# Mutating a minibinder against a bacterial chemotaxis protein

The target was a bacterial chemotaxis protein, or possibly one domain of it. The binding site was a largely helical surface on which leucines and tyrosines lay among charged side chains.

Target sequence: MVTVDTAWTQQALDSLRVVRRKLYAIPESELGAMSLDDQVKYGDSLHQTGLAILKLEAAKLKGVNDQFKEKEEGLKDAAVRLESDASALADAVKIIRVISDGIKLVTNIVTLLR

Starting minibinder, 78 residues: DRREYIRLFRAFFREFDAILDAVLEQVASGSITKKEARRLVRKQKKKRKRRFSKNGPVPPGDPDFKRFDLALRLLRDL

Folding the sequences together gives this model.
């Protein structure tokens, strides 16, 4: 198997791991006090971030298709931007909402991976 | 009740993420083979299924099991 590892995929992975870490850092007491809608966004954000990480790790090992390759820089930019936006915030609800919105762009590109 | 659900949900994701991160990193570095990685993931999935069977049925659509199944598929395709 030919391993395809580009700096952009690795940068996206690094940023998404930070995003995942921020979701896990939110105190349970704050999560419990949130609206149902924000709790649902939290669960979805955690799930989608984890799926993206898993698919990108697999892509490093098995290679990527041409459609993904064309969007790889955009993926890196989206993931880095998401990390930056989430890291600039202290409020748990704002962090969740930013991640919930921003992870959609990452997910759209990652769905090009098989 | 929602607080307890979220706490359990997060704990399951955190444990699963840690196992998969370690397994995939070891495959990428060459420390274990993809066959060894699949064995470890299957073992963890079976262990968690047995635990839930003893304490009640596993809920349909459990994200933990979807991630196990995805991980096994990705490791199979390598």
């Amino acid at each position: 198997m030919v391993t395809v590892d580009t700096a952009w995929t690795q940068q996206a992975l690094d940023s998404l791991r930070v995003v995942r870490r921020k979701l896990y850092a939110i105190p349970e007491s704050e999560l419990g006090a949130m609206s149902l809608d924000d709790q649902v966004k939290y669960g979805d954000s955690l799930h989608q971030t984890g799926l993206a990480i898993l698919k990108l790790e697999a892509a490093k090992l098995k290679g990527v298709n041409d459609q993904f390759k064309e969007k790889e820089e955009g993926l890196k930019d989206a993931a880095v931007r998401l990390e930056s936006d989430a890291s600039a915030l202290a409020d748990a609800v704002k962090i969740i909402r930013v991640i919930s919105d921003g992870i959609k762009l990452v997910t759209n590109i990652v769905t090009l991976l098989r | 009740d929602r607080r307890e659900y979220i706490r359990l949900f997060r704990a399951f994701f955190r444990e699963f993420d840690a196992i998969l991160d370690a397994v995939l990193e070891q495959v990428a570095s060459g420390s274990i083979t993809k066959k060894e990685a699949r064995r470890l993931v299957r073992k963890q999935k079976k262990k968690r299924k047995r635990r839930f069977s003893k304490n009640g049925p596993v809920p349909p659509g459990d994200p933990d099991f979807k991630r196990f199944d995805l991980a096994l598929r990705l490791l199979r395709d390598l």

The binder laid helix 1 across target residues from R20 to L61, while helix 3 covered the stretch around target H47 and L54. Each variant was compared with the template, meaning the best design up to that point. Nothing here was measured, and all structures and outcomes are computational predictions.

## L74K

Binder L74, in helix 3, rested against target L54 and A58. Changing it to lysine left predicted binding essentially unchanged, and the template stayed. The lysine kept A58, lost L54 and hydrogen-bonded to the backbone of target R114, so the polar contact may have offset the lost packing.

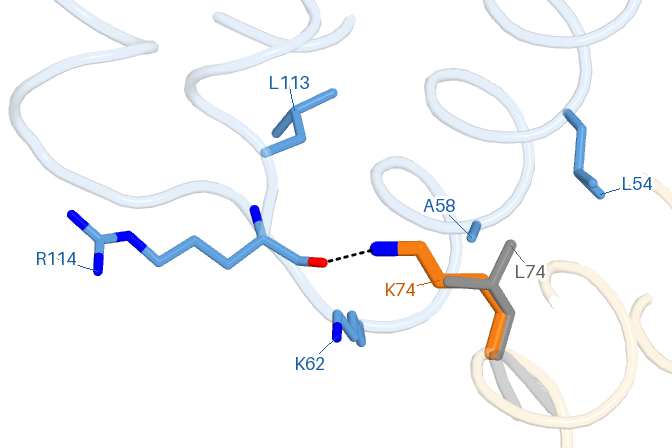
L74K near target L54, A58 and R114, with the old side chain gray, the new one orange and target residues blue. Only one of the repeated predictions is pictured each time, with dashes for its possible hydrogen bonds; only those that persist from model to model count as bonds in the text.

## R10E and A28L

In helix 1, binder R10 formed a salt bridge with target E28 and hydrogen bonds to the backbone of target Y24 and I26, while binder A28 touched target L61. Mutating them together to glutamate and leucine was predicted to be harmful. No reliable pose emerged. Glutamate would probably repel E28 and could not donate those hydrogen bonds, but the leucine may also have contributed.

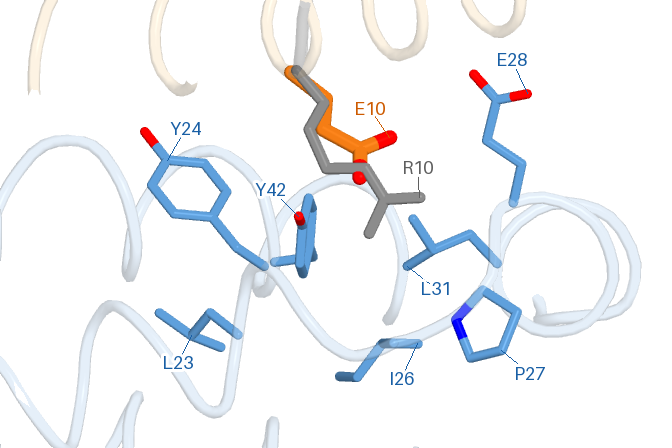
R10E near target Y24, I26 and E28.

## R10K

Binder R10, the partner of target Y24, I26 and E28, next became lysine. The mutation was predicted to be harmless but no better, and the template stood. Lysine reproduced the salt bridge and backbone hydrogen bonds, suggesting that either positively charged donor would serve.

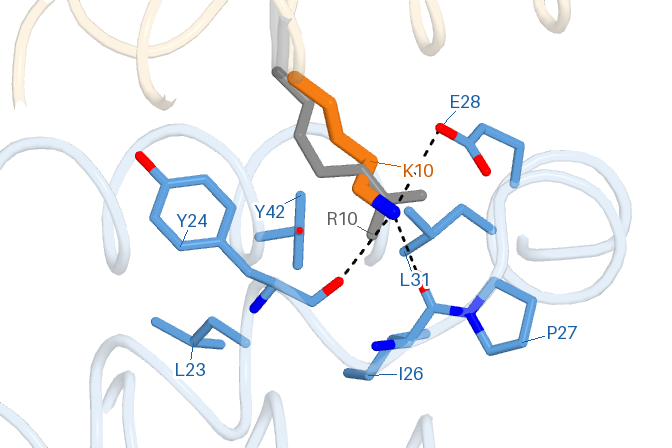
R10K beside target Y24, I26 and E28.

## I6F and R10K

Here R10K was paired with a phenylalanine in place of binder I6, which lay against target L31 and Q39 from helix 1. The calculation favored the pair, and both mutations entered the template. The ring kept the isoleucine's contacts and also reached target E28, G32 and Y42. Since R10K alone had been neutral, fuller packing by F6 was the likely cause.

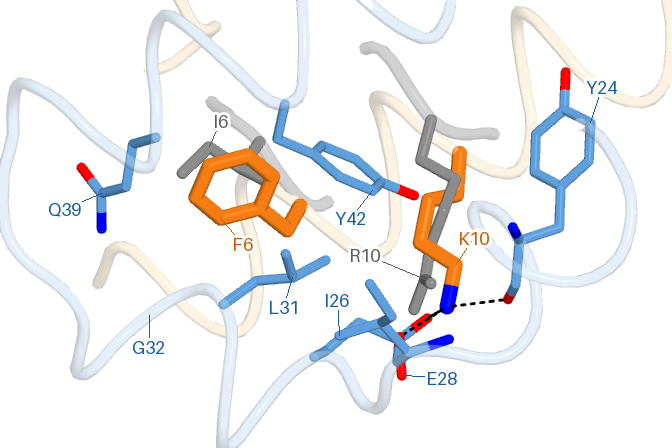
I6F and R10K among target Y24, I26, E28, L31, G32, Q39 and Y42.

## P63Q

In the template, binder P63 of helix 3 sat against target H47. Glutamine gave a predicted gain and was carried forward. It only grazed H47, so the contacts did not explain the result. Glutamine may simply have suited the helix better than proline.

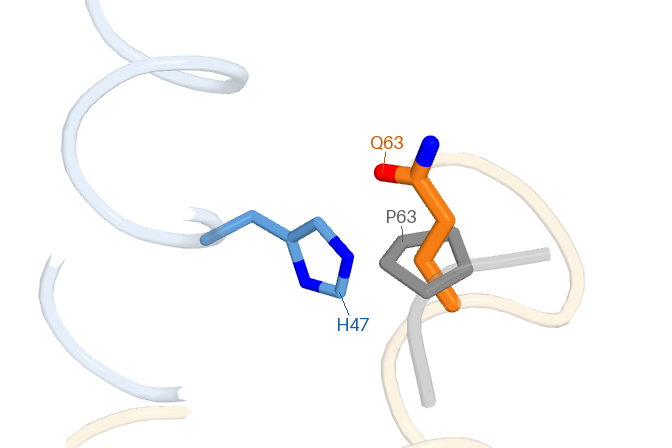
P63Q next to target H47.

## D17K

Binder D17, in helix 1, made a salt bridge with target R20 and a hydrogen bond to target Y24. With lysine there, predicted binding was greatly reduced. Both interactions disappeared, and a positive charge now sat close to R20. Binder F13 and R14 also lost backbone hydrogen bonds with Y24, so the charge reversal appeared to unsettle the surrounding network.

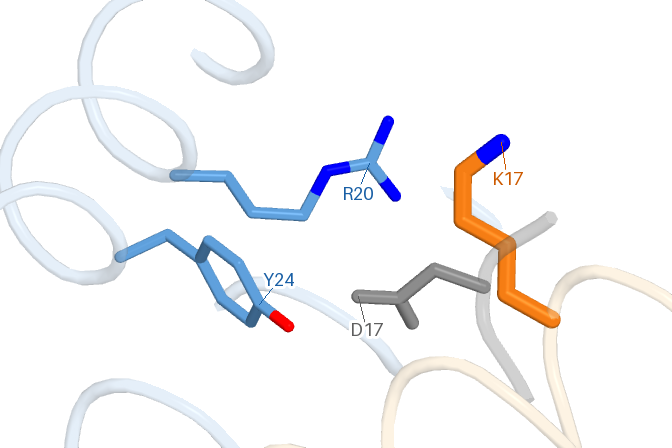
D17K facing target R20 and Y24.

## R3K

Near the start of helix 1, binder R3 leaned on target E28 and S29. Lysine was neither favored nor disfavored by the calculation and was not adopted. It touched the same residues with the same charge, so arginine's guanidinium group was apparently dispensable.

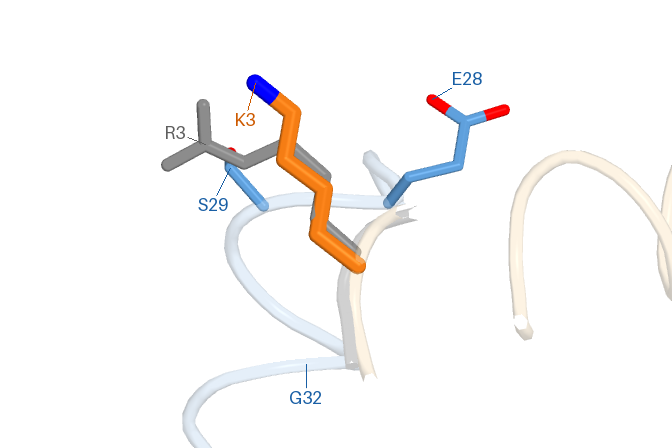
R3K beside target E28, S29 and G32.

## K10P

Binder K10, which bridged to target E28 and bonded to the backbone of target Y24 and I26, was replaced with proline. This was a predicted loss. Proline touched only target Y42, having neither a charge nor a hydrogen-bond donor. It may also have distorted helix 1, since binder R2 and R3 lost contacts too.

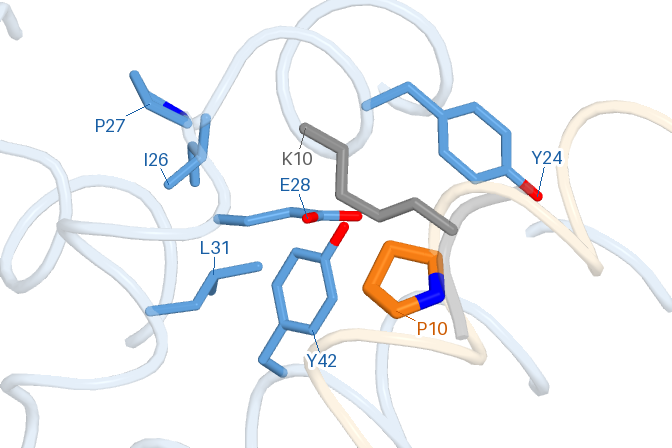
K10P near target Y24, I26, E28 and Y42.

## F6I

Binder F6, lying among target E28, L31, G32, Q39 and Y42, was returned to isoleucine. The variant was inferior by the score. Its contacts shrank back to L31 and Q39, supporting the inference that the ring's broader coverage had produced the earlier gain.

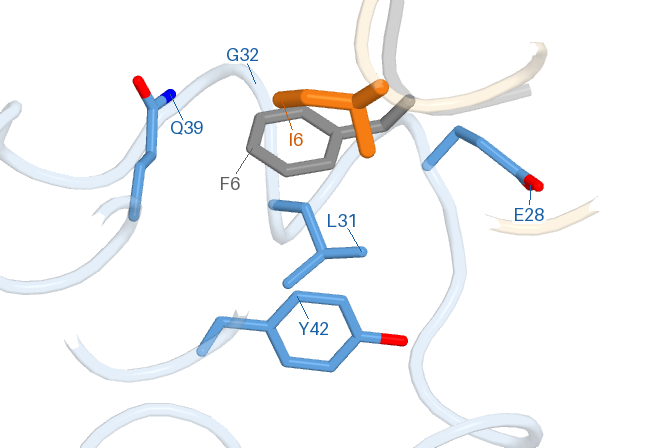
F6I among target E28, L31, G32, Q39 and Y42.

## G56A

Binder G56 lay in a loop and made no persistent contact with the target. Alanine was predicted to be harmless, without earning a place in the template. It too stayed clear of the target, consistent with a position outside the interface.

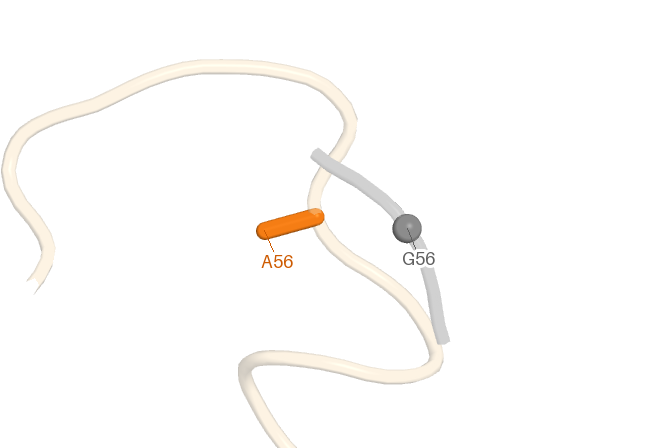
G56A, with the old binder laid onto the new pose and no target residue close enough to draw.

## D21Y

Binder D21, in helix 1, formed a salt bridge with target R20 but also lay near the like charge of target E57. The calculation disfavored tyrosine here. It hydrogen-bonded to R20 and packed against target I53, L54 and E57, yet the salt bridge was gone, as were backbone hydrogen bonds from binder F13 and R14 to target Y24. The added packing apparently could not compensate.

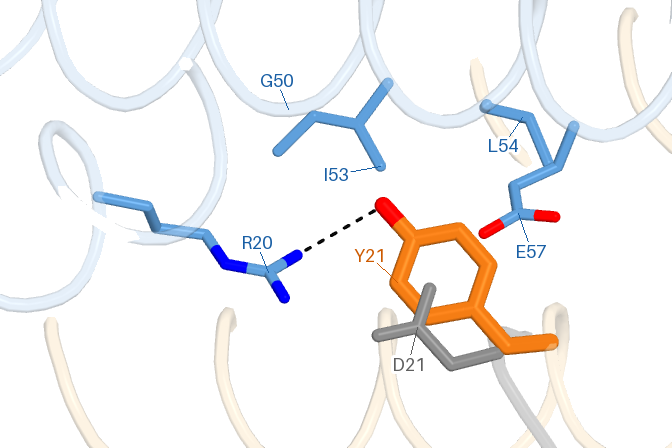
D21Y near target R20, I53, L54 and E57.

## D21N

The same binder aspartate, between target R20 and E57, was changed to asparagine. Predicted binding was reduced. Asparagine merely brushed E57 and no longer paired with R20. Because it is nearly the size of aspartate, the lost charge, rather than bulk, was the simplest explanation for both results at this position.

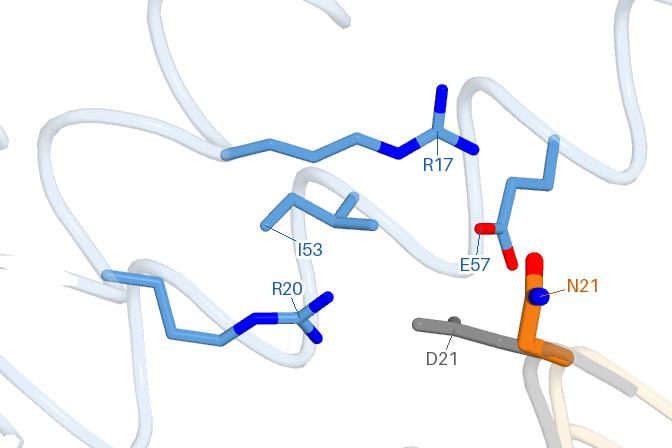
D21N near target R17, R20 and E57.

## A71I

Binder A71, in helix 3, had no lasting target contact in the template. Isoleucine was predicted to be harmful. It reached target L54, and the contacts offered no clear reason for the loss. A β-branched side chain may have fitted the helix less well than alanine.

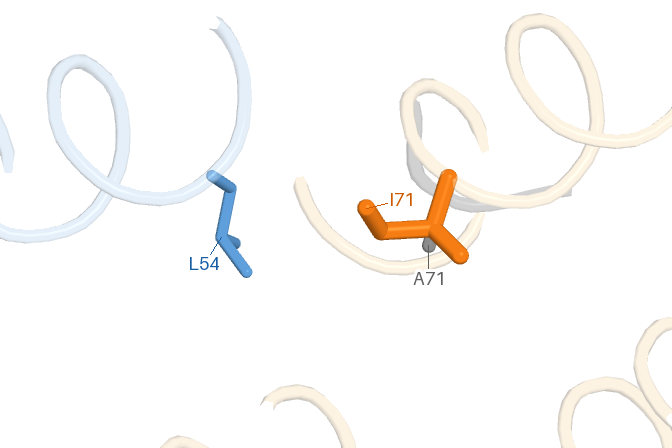
A71I beside target L54.

## F6L and L24F

This variant put leucine at binder F6, which spanned the patch around target L31 and Y42, and phenylalanine at binder L24, which touched target E57 from helix 1. Predicted binding was about unchanged, so the template stayed. L6 held only L31 and Q39, whereas F24 spread over target L54, E57, A58 and L61. Opposing effects could have cancelled, though this variant could not separate them.

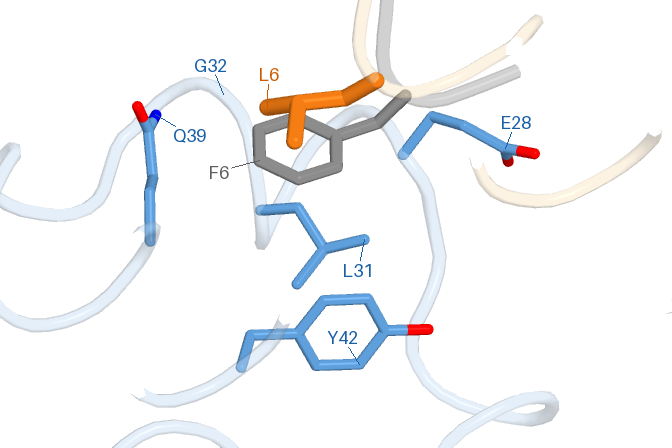
F6L among target E28, L31, G32, Q39 and Y42.

## L24F

Binder L24, with its contact to target E57, was then mutated to phenylalanine alone. The variant was superior by the score and became the template. The ring again covered target L54, E57, A58 and L61, probably burying more nonpolar surface. By implication, F6L had masked this benefit in the double mutant.

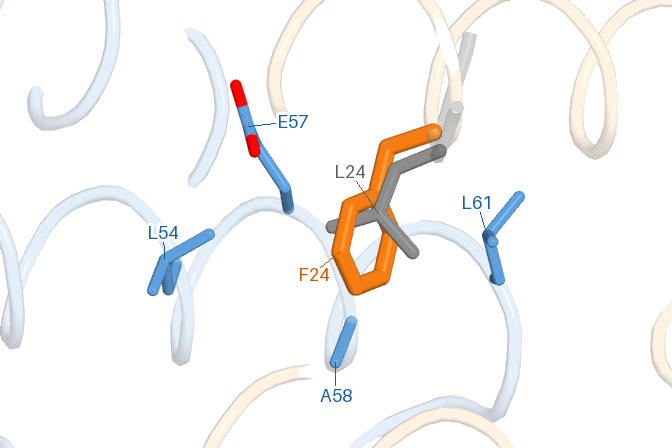
L24F against target L54, E57, A58 and L61.

## R67E

Binder R67, in helix 3, had started out near target H47 and L51, but in the current template it packed only against L54. Glutamate was predicted to be helpful and was kept. It hydrogen-bonded to H47 and packed against H47, L51 and L54. The shorter, acidic side chain was plausibly a better partner for the histidine.

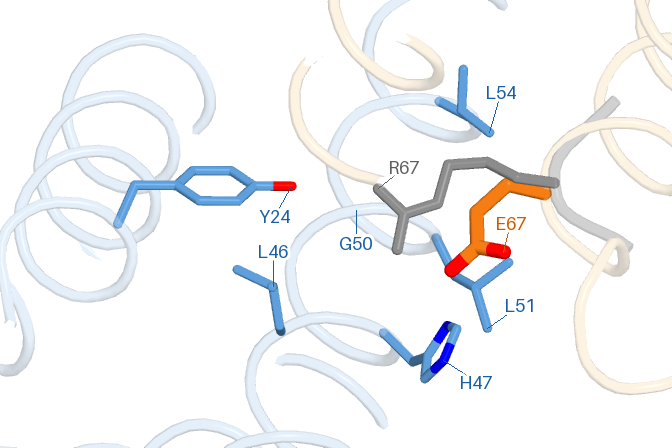
R67E near target H47, L51 and L54.

## The resulting design

The best design carried I6F, R10K, L24F, P63Q and R67E. It was far superior to the starting binder by the score, and its interface was predicted with confidence.

Final sequence: DRREYFRLFKAFFREFDAILDAVFEQVASGSITKKEARRLVRKQKKKRKRRFSKNGPVPPGDQDFKEFDLALRLLRDL

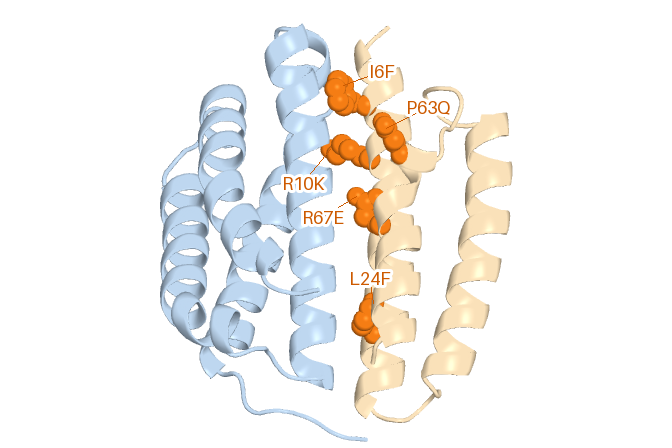
The final complex, with the target pale blue, the binder pale orange and side chains that differ from the start as orange spheres.

## What this target wants from a binder

The predictions favored an aromatic ring at two places on binder helix 1: F6 over target L31, G32 and Y42, and F24 over target L54, E57 and A58. Smaller aliphatic side chains covered less of each patch.

Between the rings, the calculation favored complementary charges. Binder position 10 suited lysine or arginine, facing target E28 and the backbone of Y24 and I26. Positions 17 and 21 suited aspartate, both pairing with target R20. On helix 3, glutamate was favored over arginine at 67, opposite target H47, and glutamine over proline at 63. Binder F9, F13, R14, L70 and L78 also lined the interface but were never varied, while positions 3, 56 and 74 tolerated the substitutions tried.

The predictions argued most strongly against a positive charge at 17. They also disfavored removing the charge at 21, proline at 10 and isoleucine at 71. Extra contacts alone did not ensure a predicted gain, and the favored rings were those that added packing while leaving the salt bridges intact.